Nanobody design against a Maricaulis DUF3768 domain-containing protein

This site on the DUF3768 domain-containing protein from Maricaulis poses a double chemical problem. A binder has to satisfy the backbone hydrogen-bonding groups along a strand edge while covering the nonpolar side chains of a neighboring helix and loop. All structures and effects on binding described here are a prediction model's presumably sensible estimates, and none has been measured.

Target sequence: MSPRLSRSERIAKLNDQLRARVGLPVFLGANEPDLGMVIMTRGVTSLTPEQILEAWMQVRRFSDFSDGNNPYGERDFGGFSIEGVGRVFWKIDYYADSTCSAGSEDPADPARSYRVLTIMLADEY

Starting nanobody: QVQLVESGGGLVQAGDSLRLSCAASGRTSSTLLMGWFRQALGKEREFVAVINWSGGSTYYTDSVKGRFTISRDNAKNTVYLQMNSLKPEDTAVYYCARIGYEPTDYGIRLLGGAYWGQGTQVTVSS

Computed backbone of the complex, before any changes:
Amino acid sequence: MSPRLSRSERIAKLNDQLRARVGLPVFLGANEPDLGMVIMTRGVTSLTPEQILEAWMQVRRFSDFSDGNNPYGERDFGGFSIEGVGRVFWKIDYYADSTCSAGSEDPADPARSYRVLTIMLADEY
Amino acid sequence: QVQLVESGGGLVQAGDSLRLSCAASGRTSSTLLMGWFRQALGKEREFVAVINWSGGSTYYTDSVKGRFTISRDNAKNTVYLQMNSLKPEDTAVYYCARIGYEPTDYGIRLLGGAYWGQGTQVTVSS
Repeated sequence: MSPRLSRSERIAKLNDQLRARVGLPVFLGANEPDLGMVIMTRGVTSLTPEQILEAWMQVRRFSDFSDGNNPYGERDFGGFSIEGVGRVFWKIDYYADSTCSAGSEDPADPARSYRVLTIMLADEY
Repeated sequence: QVQLVESGGGLVQAGDSLRLSCAASGRTSSTLLMGWFRQALGKEREFVAVINWSGGSTYYTDSVKGRFTISRDNAKNTVYLQMNSLKPEDTAVYYCARIGYEPTDYGIRLLGGAYWGQGTQVTVSS
């Protein structure tokens, strides 16, 4: 029998799917849910194209999770440094739908949650 | 919805040049970046070149620097990729990409759903 994923790992897999799409053209198949959106703060938006591409790549490929930044195993937060910029953070918040007016009651279910991934500079955090 | 139409691919010999074009049409938000990705058989799509739409600054993957030039025509919503000194390693389907945005109070929302068309095949024989 295939092992069953924990609730935290189901949430984390959905977070990984959204992260994998940051800064890339998104193609959704007919049966794939809209997982959420990506926001860049003013500070990140003002970076050079090279710095923005690096930020997107580092968000997509981020793997430096620890008990300190990932205590629940959801892989919903991280940070890294960019030459000439300093510290950059990313986080995922879970909402009930795309209006983002209320939090999701079930982030493990993509039909009942809408994610917002935000990329920000340390002084915007 | 924004539609992207790539053209200009073909079969050429190593050392030849090709010029790719991509026009964006349909309902458009503001454009942050436009650029090119490519996908060789059996490989994942990889970044090739990008241009900042407002300022015109560019960035290239290392393997194409000095050989490829990205440019834009803002009035036509069109991006170009001039590919010189082509190598067999450049063989791939080339996809245009556009990253749009909408302003928010705190920055911008990146618009997902940029539509990959069929792409345009570039084949470089030795």

Numbering runs sequentially along each chain and follows no antibody scheme. In the starting design, CDR3 residues Tyr106, Ile108 and Leu110 pair their backbones with target Arg42, Met40 and Val38, respectively. Binder Leu32, Leu33, Ile99 and Leu110 gather around target Trp56. CDR2 and framework residues cover target Pro49, Glu50 and Leu53, while binder Ala97 and Trp116 meet target Pro25. Each mutant carries one substitution in the nanobody and is compared with the parent sequence, meaning the best design up to that point.

1. Leu32→Ser, in CDR1, is expected to hurt badly. The leucine rests against target Trp56, whereas the serine mutant cannot be placed reliably on the target. A small polar side chain probably leaves the indole ring without nonpolar cover that the complex depends on. Leu32 stays.

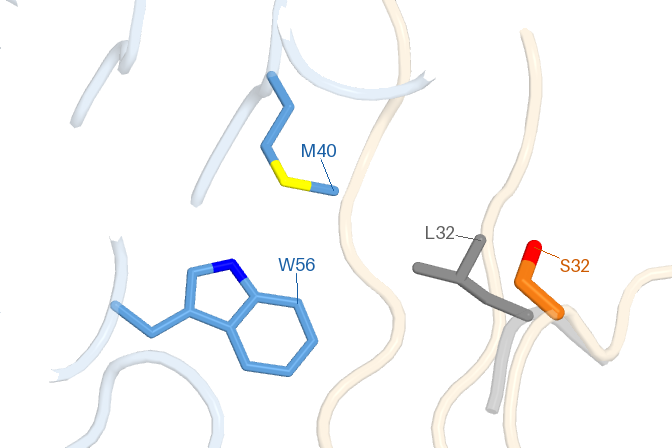
Binder Leu32→Ser with target Met40 and Trp56, showing the old side chain in gray, the new one in orange and target residues in blue. In every panel, a dashed line is a polar contact in that particular model; the discussion ignores those that don't recur across predictions.

2. Gly55→Ser, in CDR2, is expected to help. Neither residue keeps a consistent contact with the target, and binder Asn52 loses its contact with target Pro49, so the contacts do not explain the gain. Serine may restrict the loop's flexibility, though that is conjecture. This mutant becomes the parent sequence.

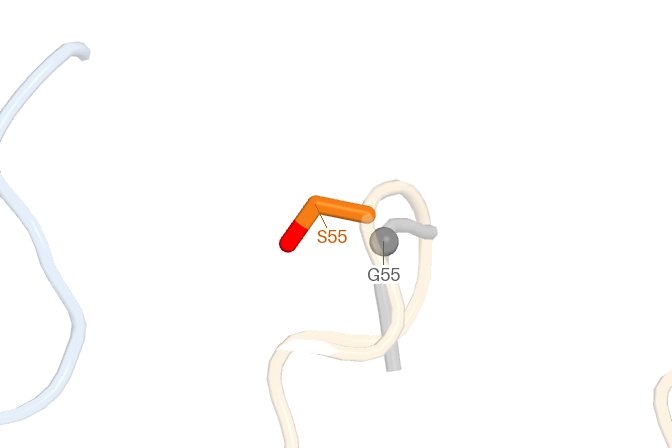
Binder Gly55→Ser, with no target residue near enough to be drawn.

3. Leu33→Gly, in CDR1, is expected to hurt severely. Like its neighbor, Leu33 lies against target Trp56, and without its side chain no dependable arrangement of the complex emerges. Lost hydrophobic surface and a looser loop could both contribute. The parent sequence is kept.

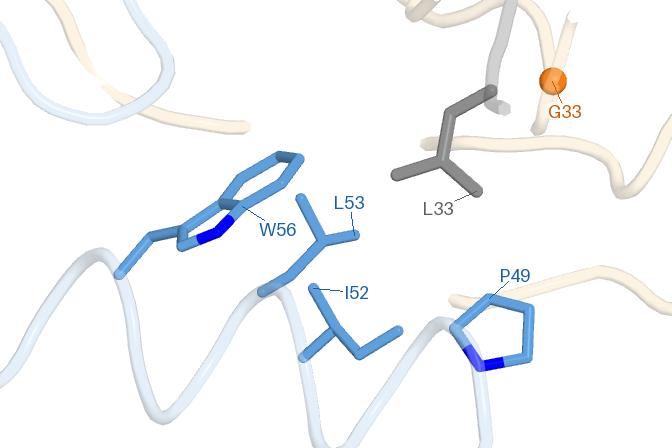
Binder Leu33→Gly with target Pro49, Ile52, Leu53 and Trp56.

4. Back at position 32, Leu32→Ile is expected to hurt a great deal. Where leucine contacts target Trp56, its isomer leaves the nanobody's placement uncertain. Hydrophobicity alone therefore seems insufficient: isoleucine branches next to the backbone, which may crowd the loop or put less bulk out toward the target. The substitution is dropped.

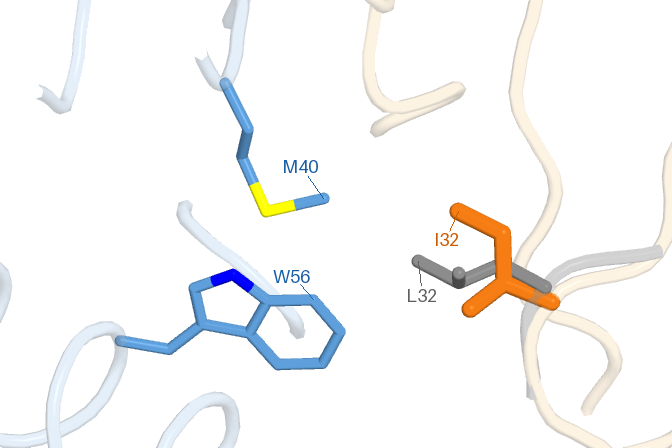
Binder Leu32→Ile with target Met40 and Trp56.

5. At the same position, Leu32→Phe is expected to help. The ring keeps leucine's contact with target Trp56 and also reaches Met40, Thr45 and Ile52, although binder Val50 loses touch with target Leu53. Phenylalanine appears to fill the space between strand and helix, which leucine only partly occupies and which serine and isoleucine presumably cannot reach. Phe32 joins Ser55 in the parent sequence.

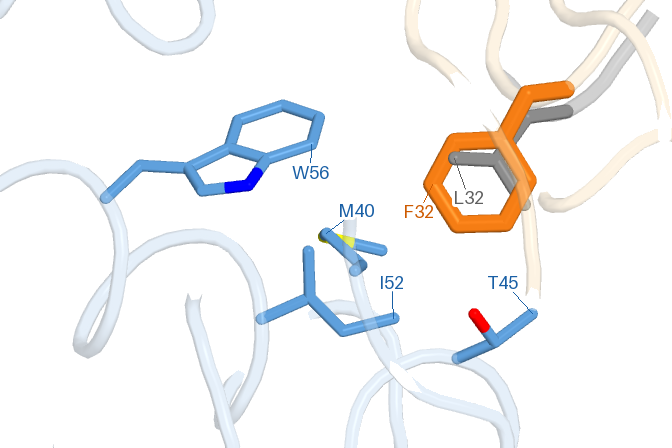
Binder Leu32→Phe with target Met40, Thr45, Ile52 and Trp56.

6. Gly107→Thr, in CDR3, is expected to hurt considerably. The glycine sits between backbone-paired residues and only grazes target Met40, Thr41 and Arg42. Threonine contacts target Ile39, but binder Phe32 parts from target Trp56. A side chain here may shift the loop enough to disturb packing elsewhere. Gly107 is retained.

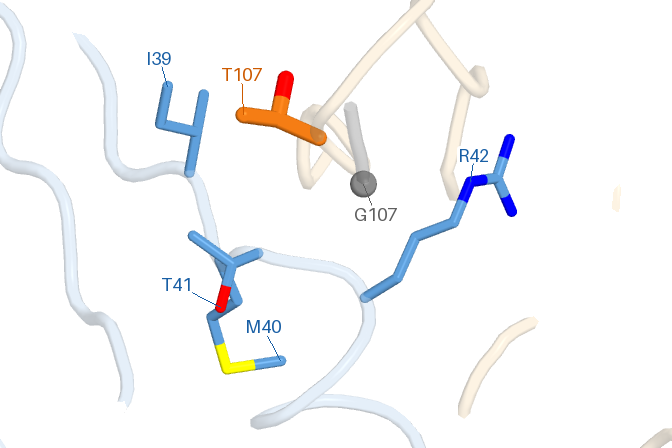
Binder Gly107→Thr with target Ile39, Met40, Thr41 and Arg42.

7. One residue further along, Ile108→Leu is expected to hurt. Leucine preserves the backbone hydrogen bond with target Met40 and the contact with Thr45, but gives up isoleucine's packing against Met40. Binder Tyr106 gains a contact with target Ile39 while losing its backbone bond with target Arg42. Isoleucine's β-branched shape, which favors extended backbones, probably suits this pairing better, and it stays.

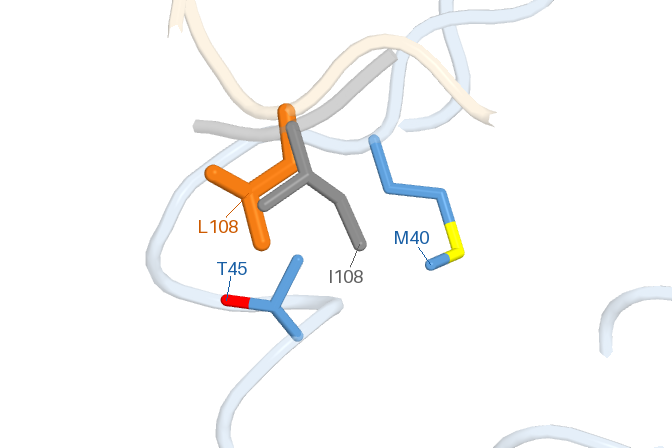
Binder Ile108→Leu with target Met40 and Thr45.

8. Thr104→Ile, also in CDR3, is expected to help. Threonine has no lasting partner on the target, whereas isoleucine settles against target Ile39, as binder Tyr106 now does too. Exchanging a hydroxyl for more hydrocarbon plausibly gives that nonpolar strand residue better cover. Ile104 is carried forward with Phe32 and Ser55.

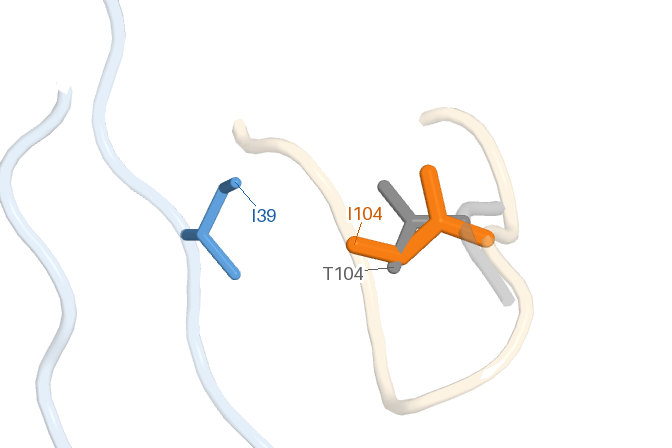
Binder Thr104→Ile with target Ile39.

9. The CDR3 substitution Leu110→Phe is expected to hurt markedly. Both residues form the backbone hydrogen bond with target Val38 and lie against Val38, Met40 and Trp56, so the contacts alone do not account for the loss. The larger, rigid ring may strain a space that leucine already fills. Leu110 remains.

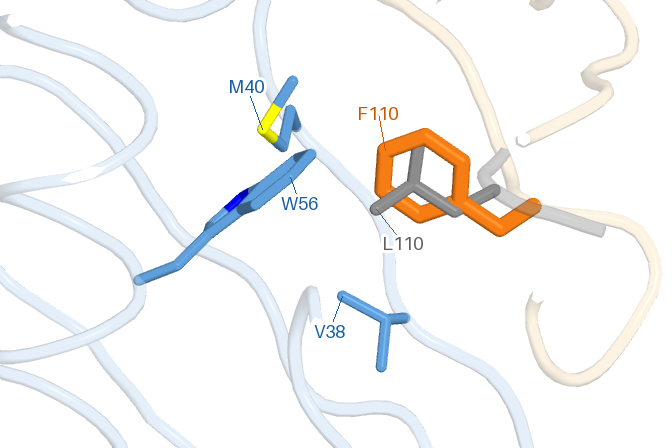
Binder Leu110→Phe with target Val38, Met40 and Trp56.

10. Asp105→Pro, in CDR3, is expected neither to help nor to hurt. Either residue hydrogen-bonds to target Arg42 through its own backbone. This suggests that the carboxylate adds little despite the nearby arginine, and that the loop can accommodate proline's ring. The parent sequence keeps Asp105.

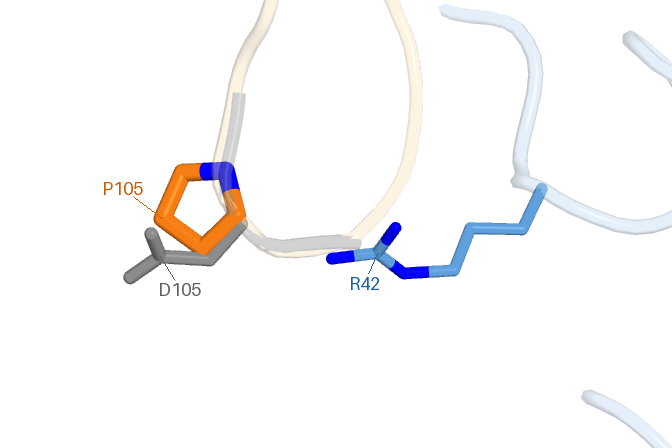
Binder Asp105→Pro with target Arg42.

11. Little change is expected from Ile104→Met. Isoleucine sits against target Ile39, while methionine only brushes Ile39 and Arg42. Since the lighter contact carries no clear penalty, snug packing is probably not the whole reason that isoleucine improves on threonine. Methionine is not adopted.

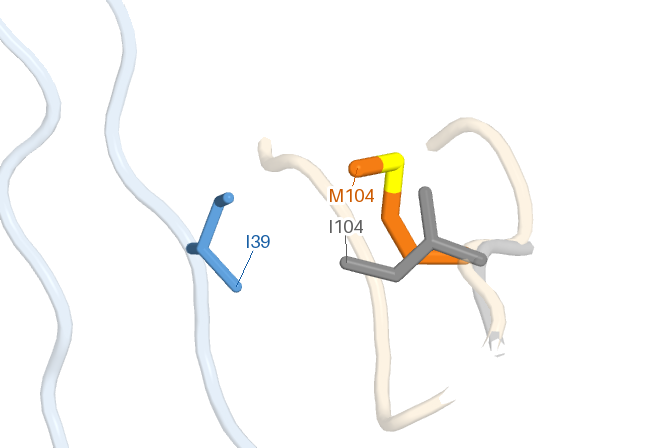
Binder Ile104→Met with target Ile39.

12. Arg109→Val, in CDR3, is expected to leave binding much as it is. Arginine contacts target Met37, and valine keeps that partner while adding target Ile39. The positive charge appears dispensable, and the extra nonpolar contact brings no evident benefit. Arg109 stays.

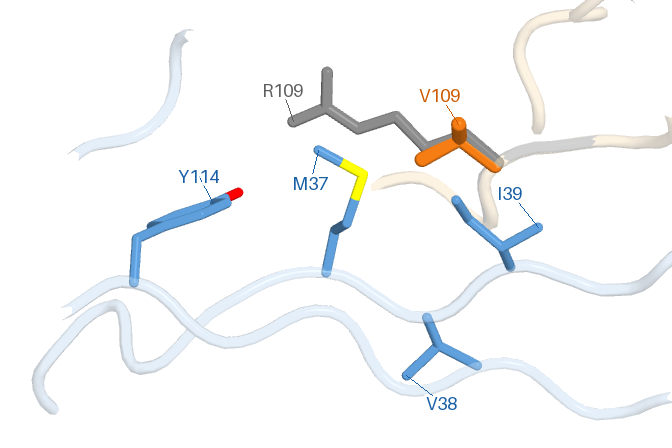
Binder Arg109→Val with target Met37, Val38, Ile39 and Tyr114.

13. For Tyr106→Gly, in CDR3, the expected effect is roughly neutral. Tyrosine's contact with target Ile39 disappears, as does the hydrogen bond from binder Asp105 to target Arg42, but glycine maintains the backbone pairing with Arg42. This position seems to contribute mainly through its main chain. The parent sequence is unchanged.

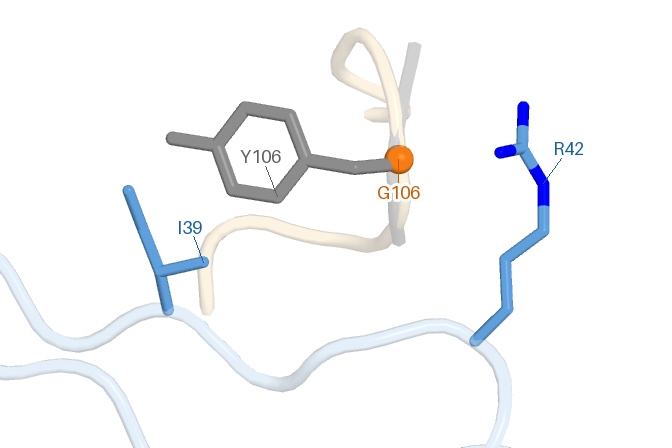
Binder Tyr106→Gly with target Ile39 and Arg42.

14. Ile104→Lys is expected to make little difference. Lysine takes over the contact with target Ile39, which binder Arg109 now reaches as well. Its methylene groups may stand in for a nonpolar side chain, consistent with isoleucine, methionine and lysine all offering more hydrocarbon than threonine. Ile104 is kept.

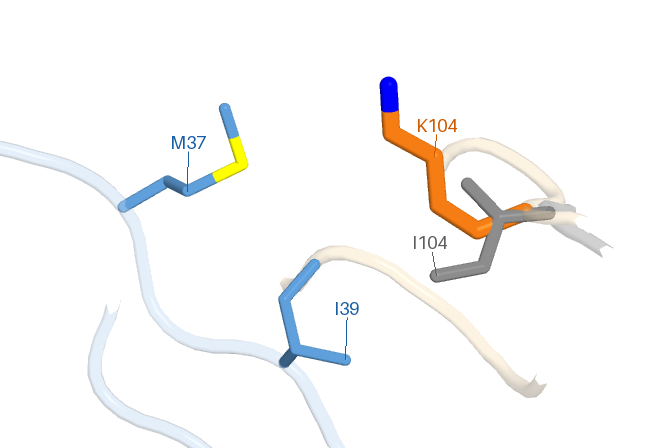
Binder Ile104→Lys with target Met37 and Ile39.

15. Gly107→Leu is expected to hurt greatly. In place of glycine's faint contacts with target Met40, Thr41 and Arg42, leucine presses against Thr41. Binder Ile104 and Tyr106 both lose target Ile39, and binder Asp105 loses its hydrogen bond to target Arg42. As with threonine, the added side chain seems to win a local contact by displacing the surrounding loop. Glycine remains.

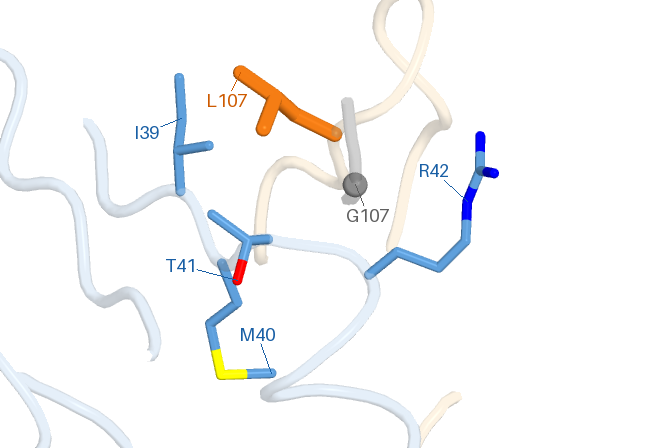
Binder Gly107→Leu with target Ile39, Met40, Thr41 and Arg42.

The best design overall combines Leu32→Phe, Gly55→Ser and Thr104→Ile. Together these substitutions are expected to help greatly relative to the starting nanobody, and the interface is predicted with confidence.

Final sequence: QVQLVESGGGLVQAGDSLRLSCAASGRTSSTFLMGWFRQALGKEREFVAVINWSSGSTYYTDSVKGRFTISRDNAKNTVYLQMNSLKPEDTAVYYCARIGYEPIDYGIRLLGGAYWGQGTQVTVSS

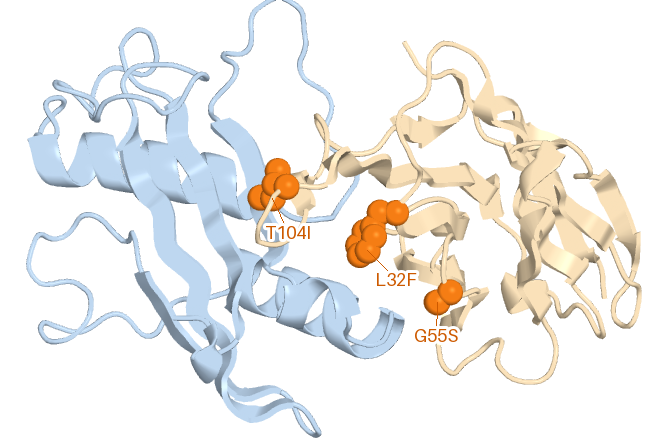
The whole final complex, with the target in pale blue, the binder in pale orange and the substituted side chains Phe32, Ser55 and Ile104 as orange spheres.

The predictions favor a binder that surrounds target Trp56 and Met40 with nonpolar side chains of particular shapes. Among the residues compared, that means phenylalanine at binder position 32, leucine at 33 and 110, and isoleucine at 108. They also favor CDR3 backbone pairing with target Val38, Met40 and Arg42, with glycine at binder position 107.

The binder positions near target Met37, Ile39 and Arg42 otherwise look permissive. Isoleucine is preferred to threonine at 104, with methionine and lysine doing about as well, and Pro105, Gly106 and Val109 are each tolerated singly. In CDR2, Ser55 is favored without a direct contact to explain it. The remaining interface is unprobed: binder Ile99 meets target Trp56, binder Phe47, Ser57 and Tyr59 cover the helix from target Pro49 to Leu53, and binder Phe37, Ala97, Ala114 and Trp116 cover target Leu24 and Pro25.

The changes predicted to be worth avoiding are serine or isoleucine at binder position 32, loss of the side chain at 33, added bulk at 107, leucine at 108 and phenylalanine at 110. Around target Trp56 and Met40, even an exchange between leucine and isoleucine can be expected to hurt.